# Editing a nanobody against a DUF1036 protein

The target is a DUF1036 domain-containing protein from an Actinomycetes bacterium, possibly just one domain of it.

Target sequence: MGLYFKNATVSPIWVIYGYESPGCEGGVDWAKKGWYQIMPASTVKVWSGWAGGDCWMYYAEDDFGHVWAGPYNTFVPWSNFDWCWNTASTSGKNIGMKIFCLDWDTMDHTKILTL

The binding site combines strands rich in aromatic and other nonpolar side chains with neighbouring loops, and it includes acidic residues.

Starting nanobody: DVQLVESGGGLVQAGGSLRVSCAASGRTSRIFVSGWFRQAPGKEREFVAAIRRSDGSTYYADSVKGRFTISRDSAKNTVYLQMNSLKPEDTAVYYCAADTNPFITLRQFADNPEYWGQGTQVTVSS

Computed backbone of the complex, before any changes:
């Protein structure tokens, strides 16, 4: 069981993900956590438990300008973090996350990152 | 994308109870808020109730508080509106609505939901 990211590219990828966290900070139902380094051809488990029935967000980048980005904007720090969605600081950047939602019967899921 | 189909409408005596249902199909995992609106003859459509998927929190129009209850079943594809102590003023077409915006507030939903059902008629006789 769990949520996984697989790097199907030839360079290391750095991933952050967003997860549903009801009431995390004053009515915000989302949290964000990162950074996870995924070496080429490797898979990393980012969350333990039943992955289905929920929606997940993610953003990823490599050192060569490739990004996996979407429309849901938030601030993320340069360091590792586990924050409510609206948390920000003076040291980091704004990024946009993609969303995907899993059917309730999905026990585990691997999001495959390709170019 | 998302399709919503209401059922359970009908004729009921004042003071009675009725439950309407809304079955969702399509990309139902993208639904973050569901709810009910109603439109009486010659009136504007008005908000009735909403429920948030994430924590089950609810919001009701003042005219129905204490009498109506919105709920979701464990399958997460069906939303109910239990209507108790019905009045002739509750006579309307009841519309199911839903929204796939992961950051929608209950206020925003009440103002302008993204998806609508076709409606089910509820008639309360005196």
């Amino acid at each position: 069981m769990g949520l996984y990211f697989k790097n199907a590219t030839v360079s290391p990828i750095w991933v952050i993900y967003g997860y549903e966290s009801p009431g995390c900070e004053g009515g915000v139902d989302w949290a964000k956590k990162g950074w996870y380094q995924i070496m080429p051809a490797s898979t990393v488990k980012v969350w333990s438990g039943w992955a289905g029935g929920d929606c997940w967000m993610y953003y990823a980048e490599d050192d060569f300008g490739h990004v996996w980005a979407g429309p849901y904007n938030t601030f993320v720090p340069w360091s590792n973090f586990d924050w409510c969605w609206n948390t920000a600081s003076t040291s980091g950047k704004n990024i946009g996350m993609k969303i995907f939602c899993l059917d309730w019967d999905t026990m585990d899921h691997t999001k495959i990152l390709t170019l | 994308d998302v399709q919503l189909v209401e059922s359970g409408g009908g004729l009921v005596q004042a003071g009675g109870s009725l439950r309407v249902s809304c079955a969702a199909s399509g990309r139902t995992s993208r639904i973050f808020v569901s709810g009910w609106f109603r439109q009486a003859p010659g009136k504007e459509r008005e908000f009735v109730a909403a429920i948030r998927r994430s924590d089950g929190s609810t919001y009701y129009a003042d005219s129905v508080k204490g009498r109506f209850t919105i709920s979701r079943d464990s399958a997460k594809n069906t939303v109910y509106l239990q209507m108790n102590s019905l009045k002739p003023e509750d006579t309307a077409v009841y519309y199911c609505a839903a929204d796939t915006n992961p950051f929608i507030t209950l206020r925003q939903f009440a103002d302008n939901p993204e998806y609508w059902g076709q409606g089910t008629q509820v008639t309360v006789s005196s």

Numbering runs sequentially along each chain rather than following an antibody scheme. The binder's three recognition loops all reach the site: CDR1 and CDR3 meet the surface around target W30 and I99, while CDR2 faces target E20 and D29.

All structures and outcomes here are computed, not measured. Each step edits the binder, starting from the best design so far, and is compared with that design.

## Step 1: S54M

Does S54M leave binding intact?

Result: Yes, and predicted binding improves. In CDR2, binder S54 hydrogen-bonds to target D29. Methionine gives up that bond but lies against target E20, D29 and W30, and this broader packing probably repays the loss. Binder S29, D55 and A75 also gain contacts with target C101, P22 and W104, respectively. The edit is kept.

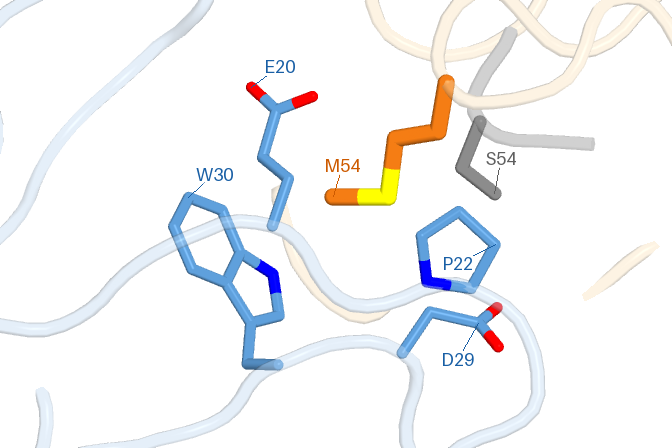
S54M near target E20, D29 and W30, with the old side chain gray, the new one orange and target residues blue. Throughout, dashed lines are the polar contacts of just the one model drawn; only those that persist from model to model count as bonds in the text.

## Step 2: S29F+R52N+F103I

After S29F+R52N+F103I, does binding go down?

Result: Yes, predicted binding falls sharply. Beforehand, binder S29 touches target C101, binder R52 forms a salt bridge with target D29, and binder F103 nestles among target V28, W30, M57, Y72 and W85. The variant cannot be placed reliably on the target. With all three loops edited, no single change can be blamed.

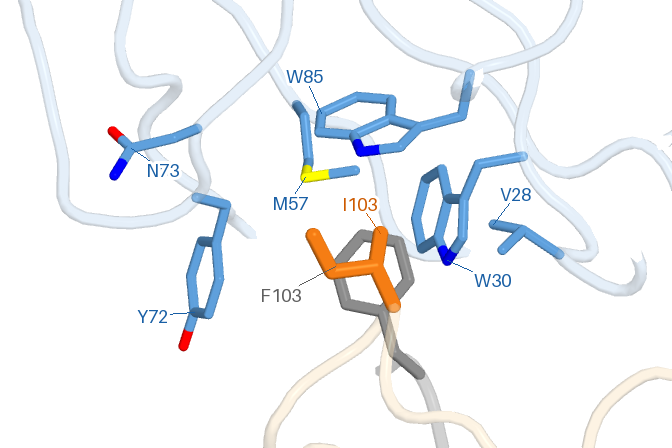
F103I beside target W30, M57, Y72 and W85.

## Step 3: R30G+F32Y+I104T+F109W

Does R30G+F32Y+I104T+F109W raise binding?

Result: It doesn't; it greatly lowers predicted binding, leaving no trustworthy complex. In CDR1, binder R30 normally hydrogen-bonds to target Y72 and touches target C101, while binder F32 covers target W30, C55 and I99. Binder I104 and F109 make no lasting contact, so suspicion falls on the CDR1 edits, though neither is isolated.

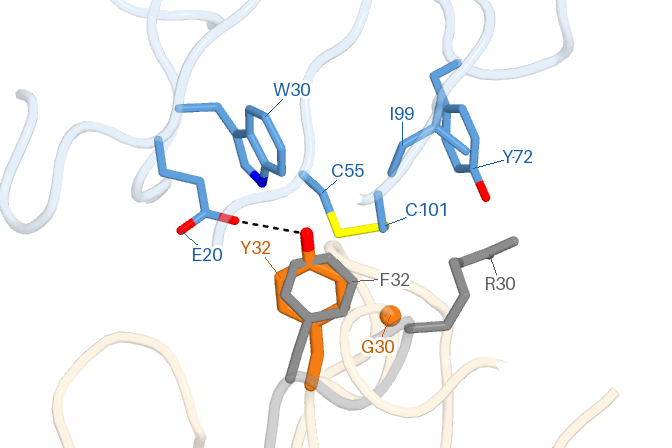
F32Y and R30G with target W30, C55, Y72, I99 and C101.

## Step 4: F32N

With F32N, does the binder hold the target any differently?

Result: Yes, its modelled hold is far weaker, and its placement becomes uncertain. Small, polar asparagine probably cannot replace the phenyl ring that shields the nonpolar surfaces of target W30, C55 and I99 from water.

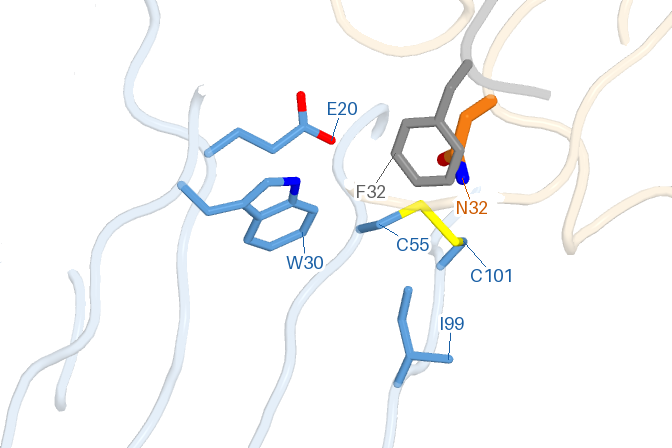
F32N beside target W30, C55 and I99.

## Step 5: P102N

Claim: P102N makes a better binder. Agree or disagree?

Result: Disagree; it is predicted to bind far worse. Binder P102, in CDR3, fits against target W30, M57, Y72 and I99, and its backbone hydrogen-bonds to that tryptophan. Asparagine yields no dependable bound arrangement. Proline likely supplies both a compact nonpolar surface and a restrained backbone that positions the loop.

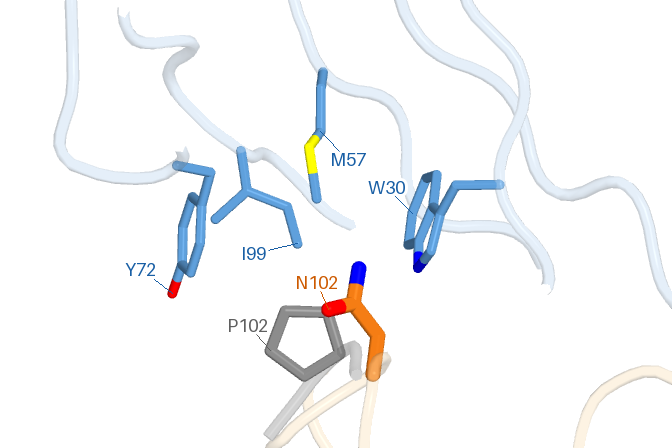
P102N laid onto the earlier design's pose, with target W30, M57, Y72 and I99.

## Step 6: S29L+V33A+Q108S

Is binding preserved with S29L+V33A+Q108S?

Result: Yes, and it is predicted to strengthen. In CDR1, binder S29 touches only target C101, whereas leucine also reaches target D103. Binder positions 33 and 108 have no stable contact before or after. Binder A75 leaves target W104, and binder D55 trades target P22 for proximity to target D29. Leucine's added packing may explain the gain, but the other edits could act indirectly. All three carry forward.

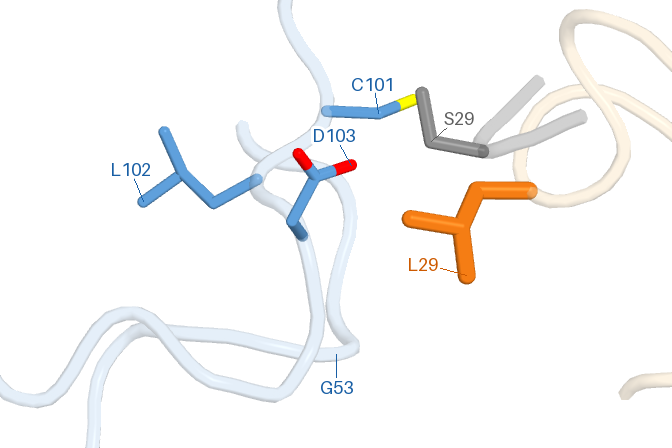
S29L alongside target C101, L102 and D103.

## Step 7: M54E

Does binding drop after M54E?

Result: Yes, the predicted drop is large, and no convincing complex emerges. Glutamate is similar in length to methionine, but it brings a negative charge to a spot beside target E20 and D29. Repulsion is the likely cause.

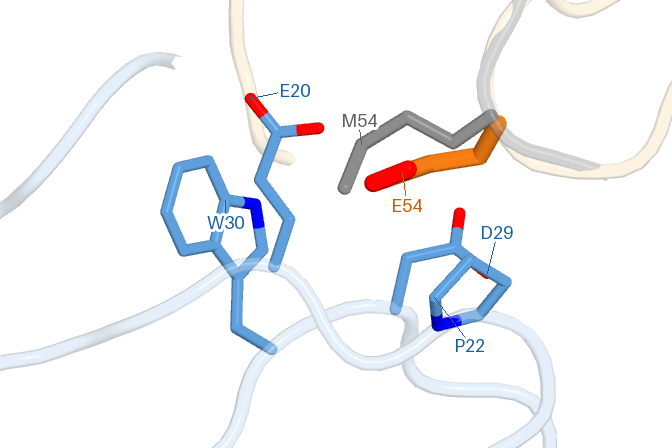
M54E laid onto the earlier design's pose, near target E20, D29 and W30.

## Step 8: D55H

Does D55H increase binding?

Result: It doesn't; computed binding decreases. Binder D55, in CDR2, sits near the like charge of target D29. Histidine removes that pairing and rests on target P22. This looks helpful, so the contacts do not explain the loss.

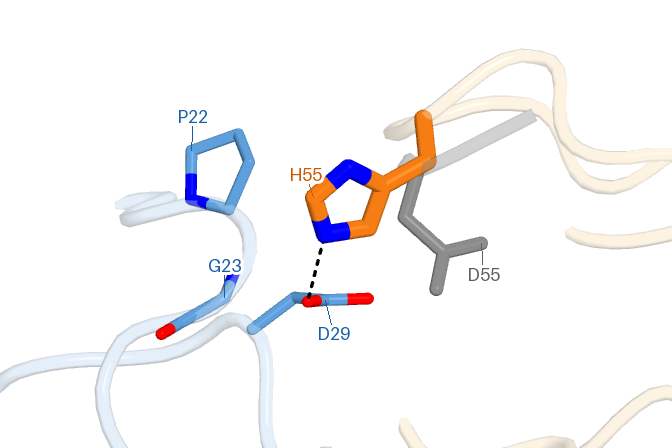
D55H near target P22, G23 and D29.

## Step 9: M54W

Does swapping in M54W change the binder's grip?

Result: Yes, the predicted grip loosens. Tryptophan touches target E20, D29 and W30 just as methionine does, and binder D55 is no longer close to target D29. The rigid ring may simply fit this surface less well than a flexible chain.

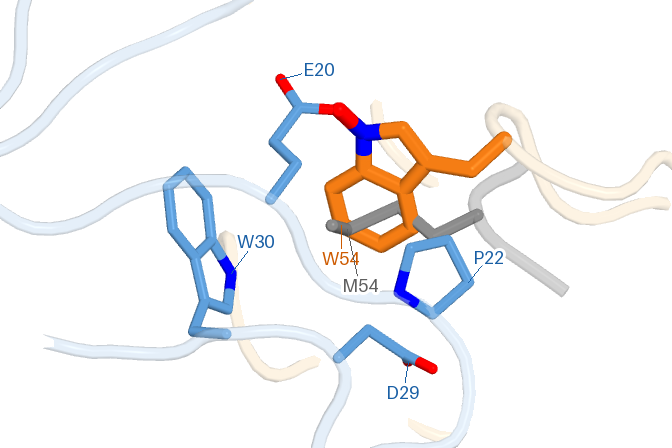
M54W with target E20, D29 and W30.

## Step 10: R52K

Claim: R52K improves on the best design so far. Agree or disagree?

Result: Agree; it is predicted to bind better. Both arginine and lysine at this CDR2 position form a salt bridge with target D29, so the contacts do not reveal why lysine is preferred. The edit is kept.

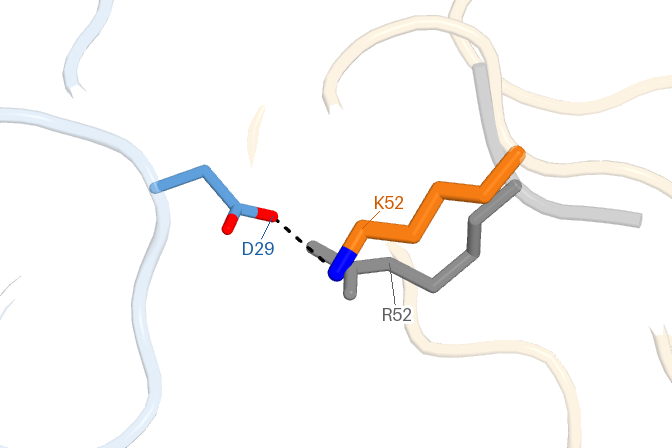
R52K beside target D29.

## Step 11: F32W+D55L+F103P

Does F32W+D55L+F103P leave binding intact?

Result: No, it severely impairs predicted binding, and the binder has no reliable position. The edits enlarge the ring facing target C55 and I99, remove the acid near target D29, and delete the ring facing target Y72 and W85. Disrupted aromatic packing is plausible, but the effects cannot be separated.

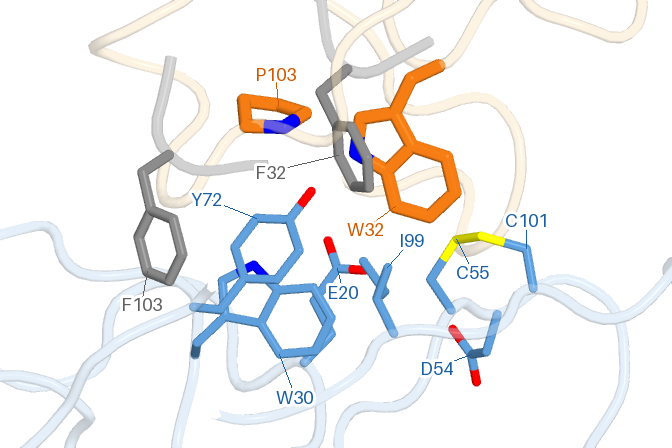
F32W and F103P with target W30, C55, Y72 and I99.

## Step 12: N112D

After N112D, does binding decline?

Result: No, predicted binding stays about level. Neither residue at this CDR3 position makes lasting contact with the target, which probably explains why the added charge is tolerated. The edit is not carried forward.

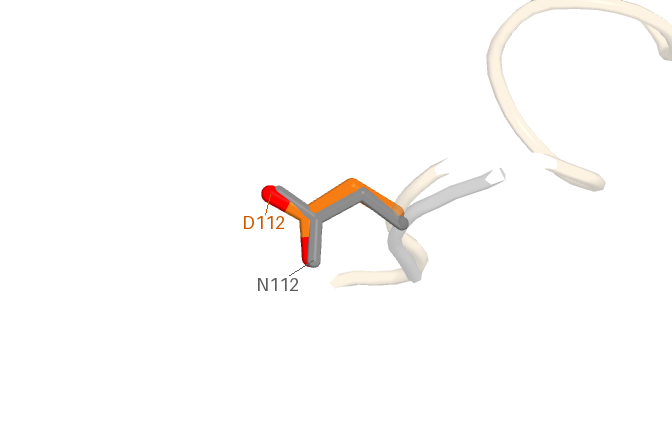
N112D, with no target residue close enough to draw.

## Step 13: F103R

Does F103R raise binding?

Result: It doesn't; modelled binding is much lower, with no credible docking. The binder's phenylalanine, in CDR3, occupies a patch formed by target V28, W30, M57, Y72 and W85. Arginine would probably lose the ring packing and pay heavily to bury its charge there.

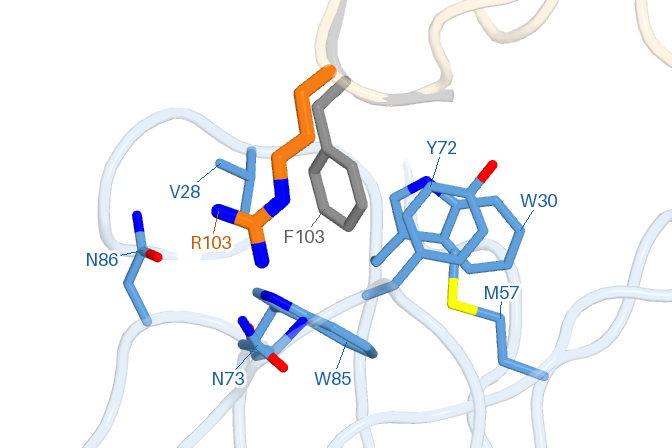
F103R laid onto the earlier design's pose, among target W30, M57, Y72 and W85.

## Step 14: R53Y

With R53Y, does the binder hold on any differently?

Result: Yes, it is expected to hold far less well. Binder R53, in CDR2, forms a salt bridge with target E20, whereas tyrosine finds no steady partner. CDR1 changes too: binder L29 loses target C101, binder F32 loses target I99, and binder R30 exchanges its hydrogen bond to target Y72 for contact with target C55. The salt bridge may therefore help align the wider interface.

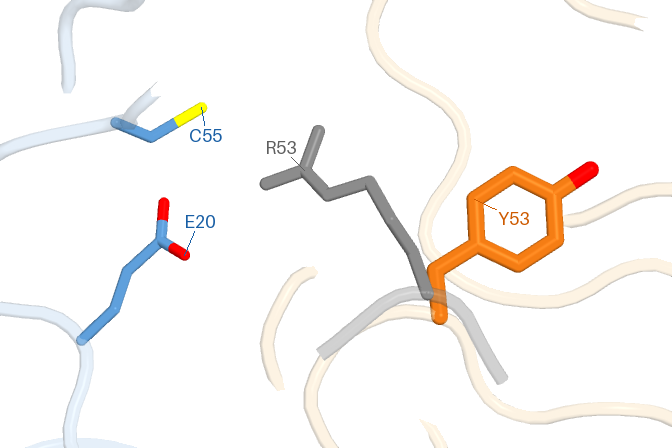
R53Y with target E20 and C55.

## Step 15: M54H

Claim: M54H gives a stronger binder. Agree or disagree?

Result: Disagree; predicted binding is weaker. Histidine retains methionine's partners, adds a hydrogen bond to target E20 and touches target P22. Extra contacts need not help: burying a polar ring may cost more than they return.

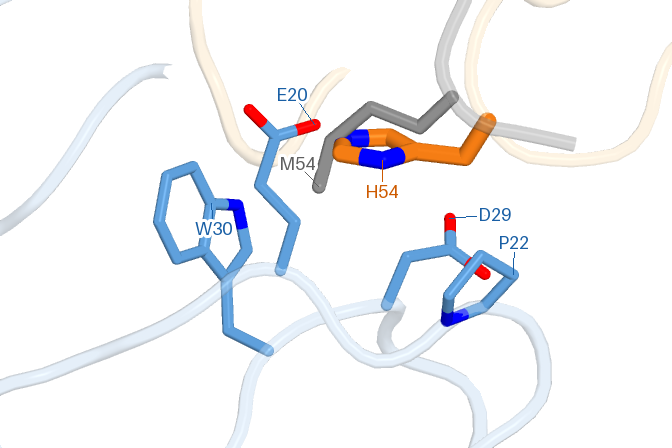
M54H near target E20, P22, D29 and W30.

## Step 16: L29A+R30S+M54S

Is binding preserved with L29A+R30S+M54S?

Result: No, predicted binding suffers. Binder L29 here touches target C101 and L102, while alanine reaches only the former. Binder S30 lacks arginine's hydrogen bond to target Y72 and merely grazes target C101. Binder S54 regains its bond to target D29 but loses target E20 and W30. Reversing step 1 probably contributes, and the shorter CDR1 side chains may add to the loss.

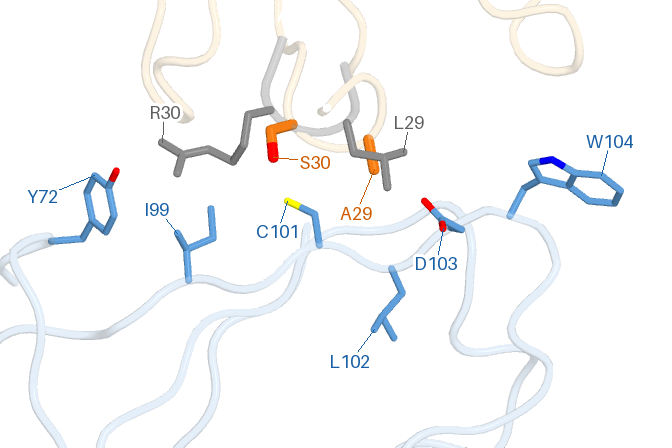
L29A and R30S with target Y72, C101 and L102.

## Step 17: D55P

Does binding go down after D55P?

Result: Yes, computed binding falls. Like histidine, proline removes the charge near target D29 and touches target P22, again without benefit. Aspartate may support the shape of CDR2, something the contacts cannot establish.

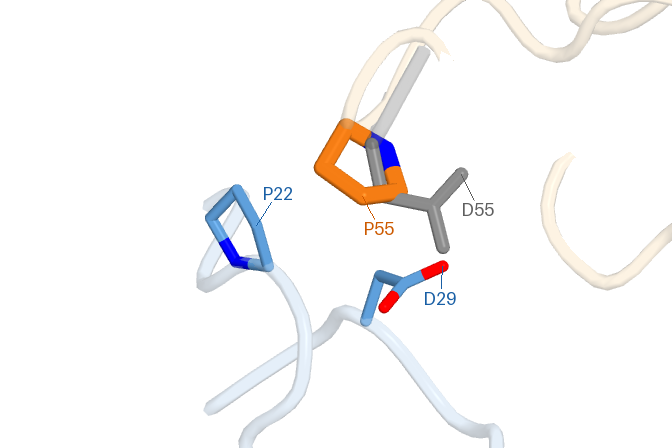
D55P beside target P22 and D29.

## Step 18: R30Y+S34T+K52Y+D111K

Does R30Y+S34T+K52Y+D111K increase binding?

Result: It does; predicted binding rises. Binder Y30 gives up arginine's bond to target Y72, lies along target I99, F100 and C101, and hydrogen-bonds to that cysteine's backbone. Binder Y52 replaces the salt bridge to target D29 with a hydrogen bond and packing, and binder D55 no longer sits near that acid. Binder positions 34 and 111 still lack steady contacts. The tyrosines are plausible contributors, but neither is tested alone. All four edits are kept.

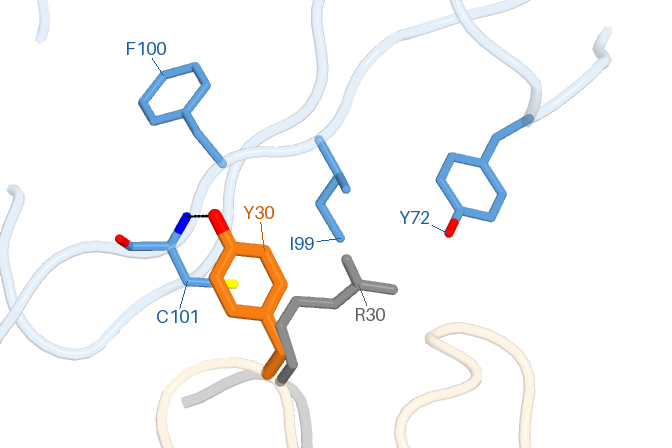
R30Y with target Y72, I99, F100 and C101.

## The best design: S29L+R30Y+V33A+S34T+R52Y+S54M+Q108S+D111K

The overall best design accumulates steps 1, 6, 10 and 18. It is predicted to bind far better than the start, and its interface is modelled with confidence.

Final nanobody: DVQLVESGGGLVQAGGSLRVSCAASGRTLYIFATGWFRQAPGKEREFVAAIYRMDGSTYYADSVKGRFTISRDSAKNTVYLQMNSLKPEDTAVYYCAADTNPFITLRSFAKNPEYWGQGTQVTVSS

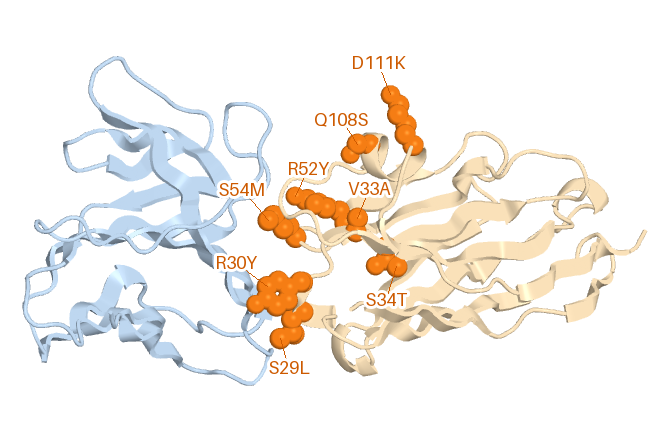
The final complex, with the target pale blue, the binder pale orange and side chains that differ from the start as orange spheres.

## What this target wants

The predictions favor a nonpolar core of binder F32, P102 and F103 around target W30, with phenyl rings at 32 and 103 and proline at 102. In CDR2, they favor binder R53 paired with target E20, and flexible methionine at binder 54 over serine or the rings tried.

Binder 52 suits a hydrogen-bond donor that reaches target D29: lysine outperforms arginine, and tyrosine works in combination. Leucine and tyrosine at binder 29 and 30 appear to suit the surface around target C101, although that evidence comes from grouped edits.

The predictions argue against polar or charged replacements in the core, losing the salt bridge to target E20, and placing an acid at binder 54. They also disfavor replacing binder D55 with histidine or proline, even though an aspartate looks awkward near this acidic part of the target.